Scientist: The target is single-stranded DNA-binding protein from Ruminococcus: MLNKFLVAGRMTADPEIKTVGDNRLCKFTIACERPKRKGEEKTETDFFTCTAWNRNADVVVDWFGKGDIITLVGAVHINQYEKNGEKRNSTEVKVEEIHFSGGKKNNNTNAGSDEEPLF

The starting minibinder is: SDEEEEEARRRRRYRRILRRMRRRIEDYFENDADDPELAAAAGRFREIFSRIIEADDEEFDDLFREMRRSFQEHVDVFAEIRARRAARAAQ

Here is the predicted structure of the unmutated complex.
Amino acid sequence: MLNKFLVAGRMTADPEIKTVGDNRLCKFTIACERPKRKGEEKTETDFFTCTAWNRNADVVVDWFGKGDIITLVGAVHINQYEKNGEKRNSTEVKVEEIHFSGGKKNNNTNAGSDEEPLF
Amino acid sequence: SDEEEEEARRRRRYRRILRRMRRRIEDYFENDADDPELAAAAGRFREIFSRIIEADDEEFDDLFREMRRSFQEHVDVFAEIRARRAARAAQ
């Protein structure tokens, strides 16, 4: 089934990486401002919790810090859990690709060609 | 123009990232350098990063693209450096 989420946002904090069994995990949050509506003085901001594993985790922790813009392709996972007797949902983005925006582009070749994920 | 300003911001962001990574390499050389093979690889990346940081805009784009081709090796090197720093911090 198709489950793809494309997002670019600003890192809310410096990422940290940890070992979980034989794997490496980096959980981080990105802030994504919504377009400003006509007549509004404030923009609304969406916060996405992201999970990166192994080489993707390495890329996040090495190449991105607080305030940096990161561009992702991932899948949305919704996890149910219980807190204080109540069922709750936790939405997270499982990172599949991390993109650096490329250098100079020409008119029509740039949709990801030089910005293909290396990570 | 807006496009030129956006490209300039992007290059400044990448230079900042590369300086941060180069500082991690310097910390490795100062505190954790114990494996000649890893040290040689780290030294190569320090040199590449310095060239990109100092390059003019046109050379920057070419050098950065070339560096992307070795990203898998470079990710492995930094994972190893990170592991040594973590081990030192746990002492």

Colleague: All structures and outcomes here are computed predictions, not measurements.

Scientist: If we put p.Met21Pro into the binder, does it hold the target any differently?

Colleague: Yes, its predicted hold is far weaker. Met21, in helix 1, rests against target Trp63. Proline probably disrupts that helix, and no reliable binding arrangement emerges.

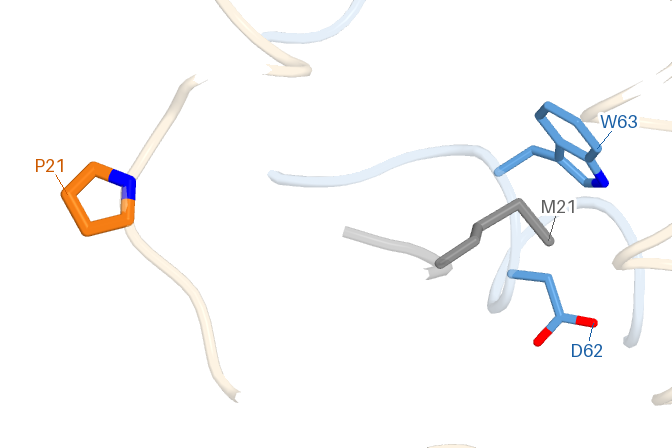
p.Met21Pro overlaid on the earlier pose near target Asp62 and Trp63, with the old side chain gray, the new orange and target residues blue. Throughout, dashed lines are the polar contacts of just the one model drawn; the text follows the consensus of the predictions, so the two can differ.

Scientist: Is p.Asp76Trp enhancing, neutral or detrimental for affinity?

Colleague: Detrimental, as modelled. Asp76, in helix 3, forms a salt bridge with target Arg55. Bulky, neutral tryptophan cannot replace that charge pairing, and the binder's placement becomes uncertain.

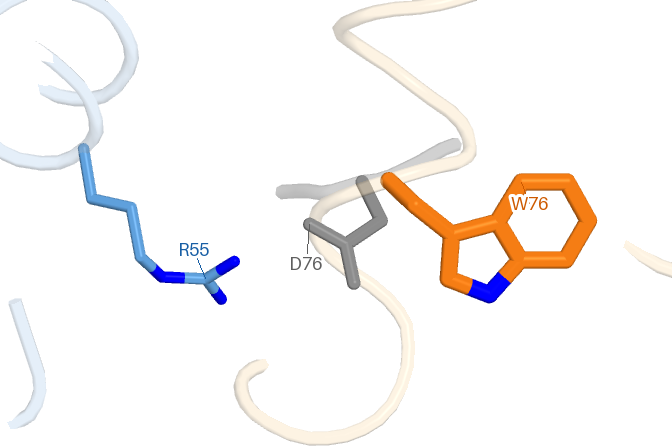
p.Asp76Trp overlaid on the earlier pose beside target Arg55.

Scientist: What would you expect p.Arg24Asn to do to binding?

Colleague: I expect it to weaken. Arg24, in helix 1, hydrogen-bonds to the backbone of target Val61 and Asp62 and pairs with the latter's charge. Asparagine probably lacks the necessary reach and charge, and no clear pose results.

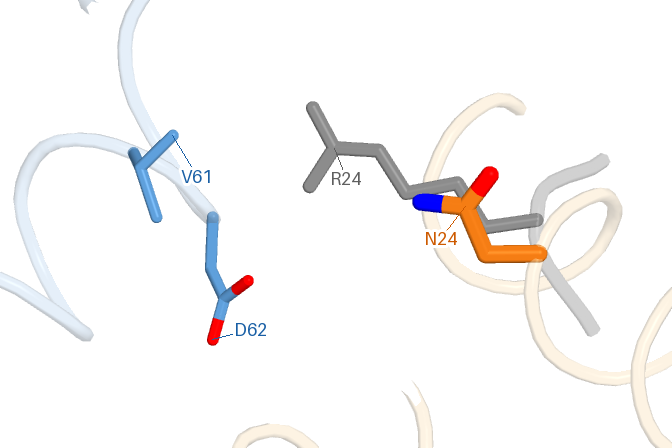
p.Arg24Asn with target Val61 and Asp62.

Scientist: Would p.Ile17Asp tighten or loosen the grip?

Colleague: Loosen it, the prediction says. Ile17, in helix 1, lies against target Trp63. Burying a charge beside that ring is probably costly, and this design has no dependable placement.

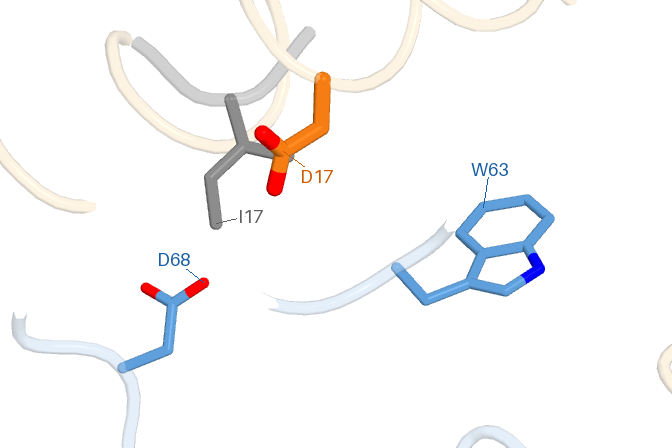
p.Ile17Asp with target Trp63 and Asp68.

Scientist: Is binding preserved, improved or reduced following p.Arg68Phe?

Colleague: Roughly preserved, as computed. Arg68, in helix 3, hydrogen-bonds to target Asp114's backbone. Phenylalanine instead nestles among target Val59, Trp63, Phe64, Ile98, His99 and Phe100. The binder shifts, gaining other contacts, but its Arg13, Tyr14 and Arg20 lose hydrogen bonds to the target backbone, perhaps cancelling the benefit. The starting design remains the template.

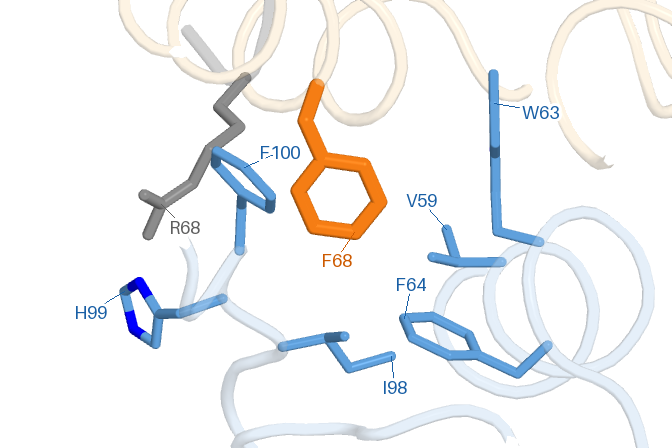
p.Arg68Phe, with the old binder overlaid on the new pose, near target Val59, Trp63 and Phe100.

Scientist: With p.Asp61Pro and p.Asp76Asn together, does the hold change?

Colleague: Yes, the modelled hold slips, leaving no trustworthy pose. Binder Asp61 only grazes target Gly103 and Lys104, but proline may disturb helix 3. Asparagine at 76 gives up the charge that pairs with target Arg55. Either swap could be responsible.

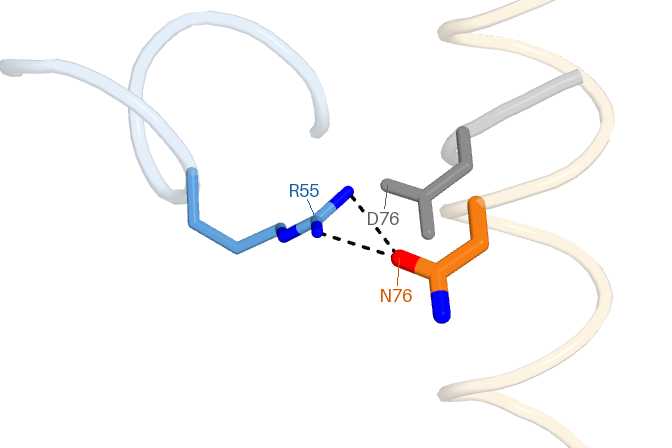
p.Asp76Asn with target Arg55.

Scientist: How would you classify p.Gln72Met for affinity?

Colleague: Enhancing, by prediction. Gln72, in helix 3, makes a backbone hydrogen bond with target Arg55. Methionine lays its flexible, nonpolar side chain against target Arg55 and Phe119. That seems to outweigh the contacts lost by binder Arg10 and Val75, and this design becomes the template.

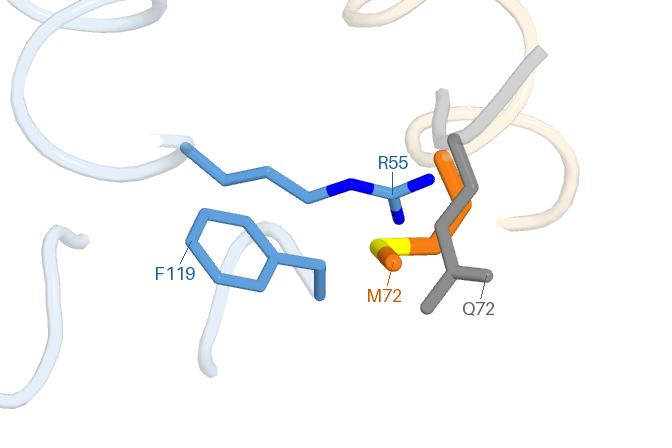
p.Gln72Met with target Arg55 and Phe119.

Scientist: What should p.Tyr14Trp with p.Arg82Phe do to binding strength?

Colleague: They are expected to weaken it greatly, with no credible pose. Tyr14, in helix 1, touches target Phe100 and hydrogen-bonds to the backbone of target Ser101. Arg82, in helix 3, forms salt bridges with target Asp58 and Asp62. Tryptophan may crowd its site and phenylalanine removes a charge, but their effects cannot be separated.

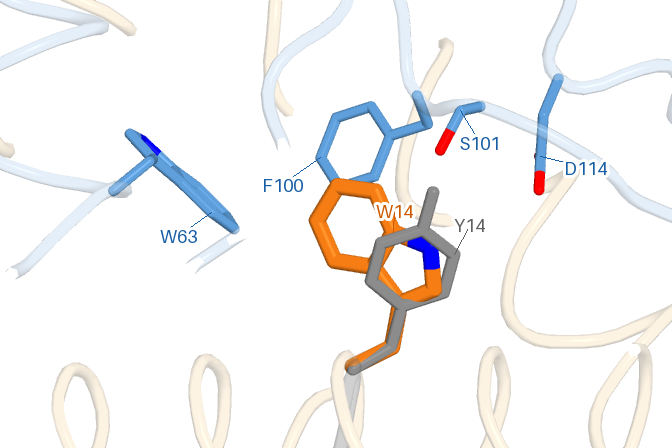
p.Tyr14Trp overlaid on the earlier pose near target Trp63, Phe100 and Ser101.

Scientist: Would p.Met72Pro make the grip tighter or looser?

Colleague: Much looser, as modelled, and the binder has no settled placement. Proline lacks methionine's reach toward target Arg55 and Phe119, and probably kinks helix 3.

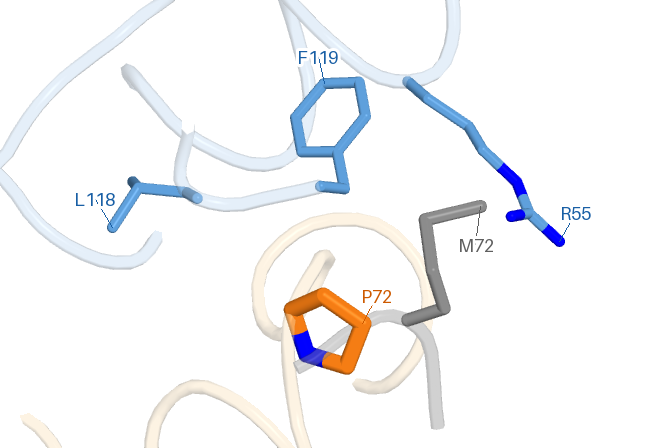
p.Met72Pro overlaid on the earlier pose near target Arg55, Leu118 and Phe119.

Scientist: Does p.Phe71Tyr preserve, improve or reduce binding?

Colleague: It improves predicted binding. This helix 3 ring keeps its contacts with target Val59, Trp63 and Phe119, leaves Leu118, and gains a hydrogen bond to target Asp62. The added hydroxyl plausibly suits the patch's acidic edge, although binder Arg24 and Asp76 lose salt bridges. Tyr71 joins Met72 in the template.

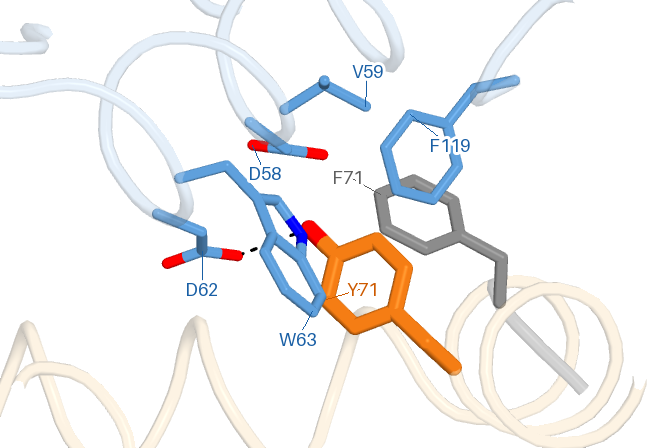
p.Phe71Tyr, with the old binder overlaid on the new pose, near target Val59, Asp62, Trp63 and Phe119.

Scientist: If we swap in p.Glu7Leu and p.Arg10Glu, is the hold any different?

Colleague: Not really; the computed hold is about the same. In helix 1, position 7 has no lasting target contact either way, and glutamate at 10 loses only a glancing touch on target Ser101. Neither swap is kept.

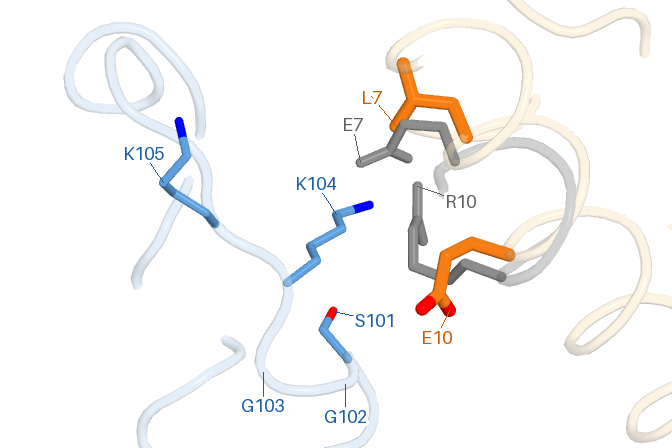
p.Glu7Leu and p.Arg10Glu with target Ser101 through Lys105.

Scientist: Are p.Arg68Met and p.Ser70Asp together enhancing, neutral or detrimental?

Colleague: Enhancing for predicted affinity. Binder Arg68 engages the target's tail, Glu116 through Phe119, whereas methionine settles against target Trp63, Phe100 and Phe119. The pose moves, bringing binder Phe64 onto target Trp63 too. Position 70, also in helix 3, makes no stable contact before or after. Better covering of the aromatic patch may explain the gain, but the credit belongs to the pair. Both enter the template.

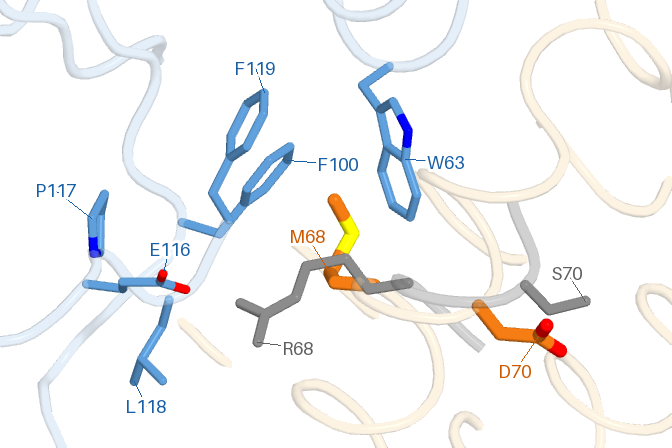
p.Arg68Met and p.Ser70Asp with target Trp63, Phe100 and Glu116 through Phe119.

Scientist: What do you expect from p.Val75Asn?

Colleague: Weaker predicted binding. Val75, in helix 3, sits against target Asp58; asparagine instead hydrogen-bonds to target Arg55. Binder Arg13 and Ile17 also lose contacts, so the new bond may not repay the lost packing.

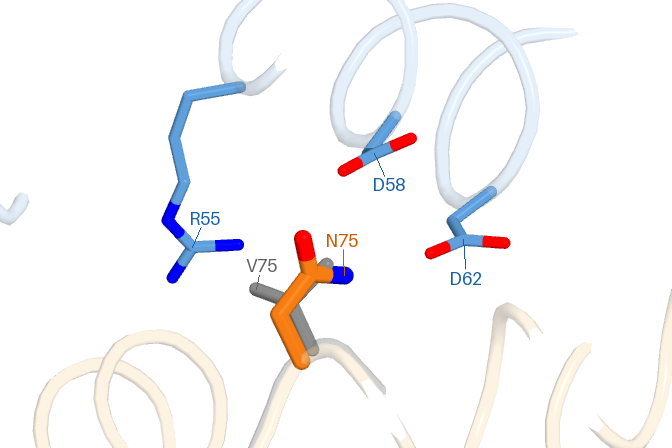
p.Val75Asn with target Arg55, Asp58 and Asp62.

Scientist: Would p.Glu58Tyr tighten or loosen the grip?

Colleague: Loosen it, as computed. Neither residue at this binder loop position touches the target consistently, so the contacts don't explain the result.

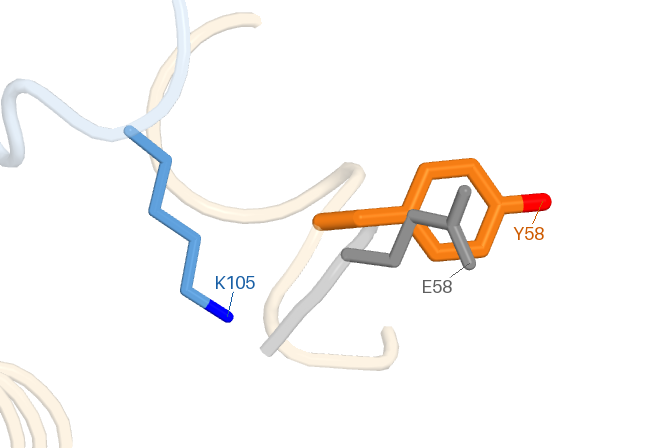
p.Glu58Tyr with target Lys105.

Scientist: Is binding preserved, improved or reduced after p.Glu7Lys and p.Tyr14Phe?

Colleague: Reduced, in the prediction. Lysine at 7 loses a faint touch on target Gly102. Phenylalanine at 14 still meets target Phe100 and adds Phe119, but drops tyrosine's hydrogen bond to the Phe100 backbone. The missing hydroxyl may matter, though the charge reversal could contribute.

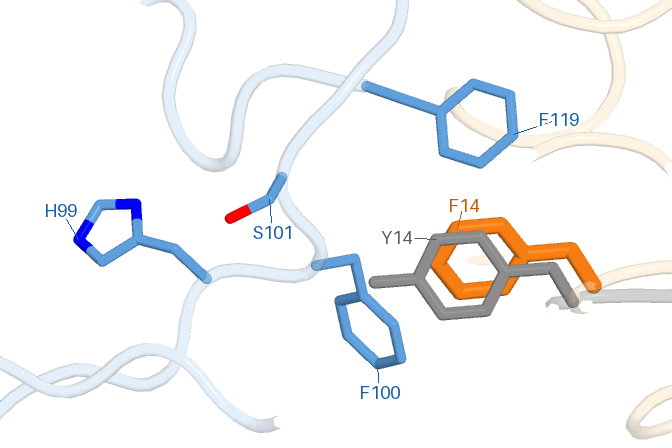
p.Tyr14Phe with target His99, Phe100, Ser101 and Phe119.

Scientist: Does the binder hold on differently with p.Asp61Gln?

Colleague: Yes, its modelled hold is far poorer. Neither side chain at this helix 3 position has a steady target partner, yet the binder shifts, and its Tyr14 and Arg20 lose hydrogen bonds to the target backbone. Local contacts don't explain that shift.

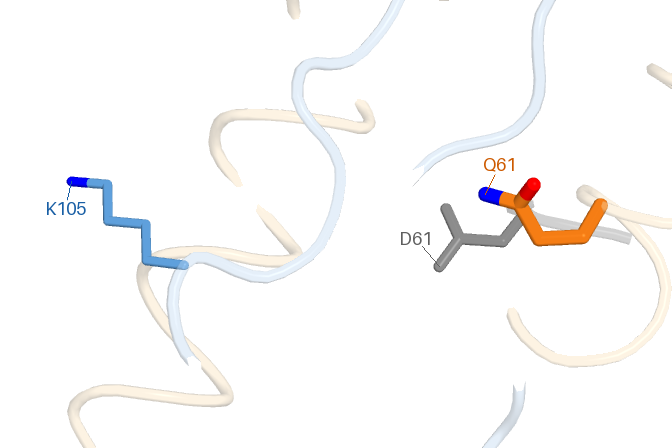
p.Asp61Gln with target Lys105.

Scientist: How would you classify p.Arg20Leu combined with p.Met21Tyr?

Colleague: Strongly detrimental to predicted affinity, with no convincing pose. Arg20, in helix 1, pairs with target Asp68 and hydrogen-bonds to target Trp63's backbone; leucine's side chain can do neither. Tyrosine may also be too bulky where binder Met21 fits against target Asp62 and Trp63.

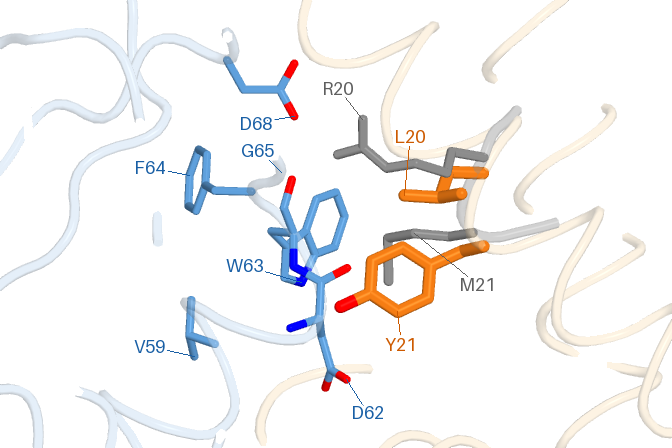
p.Arg20Leu and p.Met21Tyr overlaid on the earlier pose near target Asp62, Trp63 and Asp68.

Scientist: What would p.Arg20Met alone do to binding strength?

Colleague: It is expected to weaken it sharply. The salt bridge to target Asp68 and the bond to target Trp63 disappear, the binder moves, and methionine merely brushes target Asp62. Length alone apparently cannot replace arginine's charged tip.

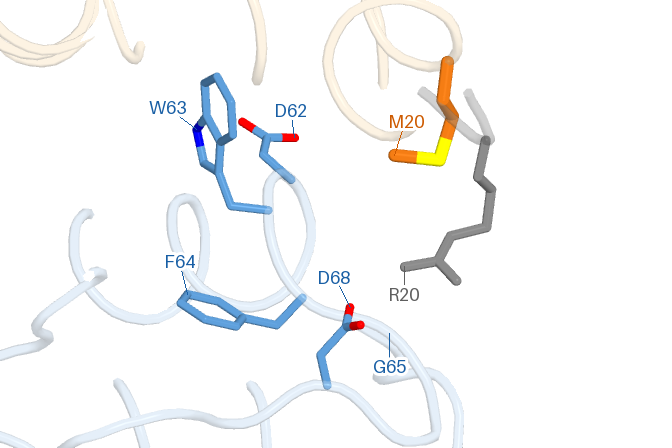
p.Arg20Met with target Asp62, Trp63 and Asp68.

Scientist: Which design comes out best overall?

Colleague: The template carrying p.Arg68Met, p.Ser70Asp, p.Phe71Tyr and p.Gln72Met. Its predicted binding is far better than the start's, with a confidently modelled interface. Its sequence is: SDEEEEEARRRRRYRRILRRMRRRIEDYFENDADDPELAAAAGRFREIFSRIIEADDEEFDDLFREMMRDYMEHVDVFAEIRARRAARAAQ

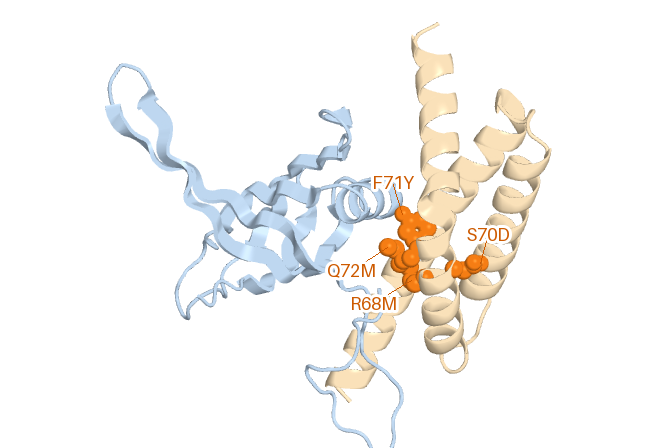
The whole final complex, with the target pale blue, the binder pale orange and side chains that differ from the start as orange spheres.

Scientist: So what does this target want from a binder?

Colleague: The predictions favor two helices covering target Trp63 and Phe100 with nonpolar side chains. Helix 1 supplies Tyr14, Ile17, Leu18 and Met21, and helix 3 supplies Phe64, Met67 and Met68. They also favor methionine at binder position 72, against target Arg55, Val59 and Phe119, and tyrosine at 71, which combines ring packing with a hydrogen bond to target Asp62.

Around that core, they favor arginines facing the target's acids and exposed backbone: Arg20 toward Asp68 and Trp63, Arg24 toward Asp62 and, less certainly, Arg82 toward Asp58 and Asp62.

They disfavor proline in these helices, a negative charge at binder position 17, asparagine at 75, replacing Asp76 and removing those arginines. Binder Glu58 and Asp61 also seem worth keeping, although neither steadily touches the target.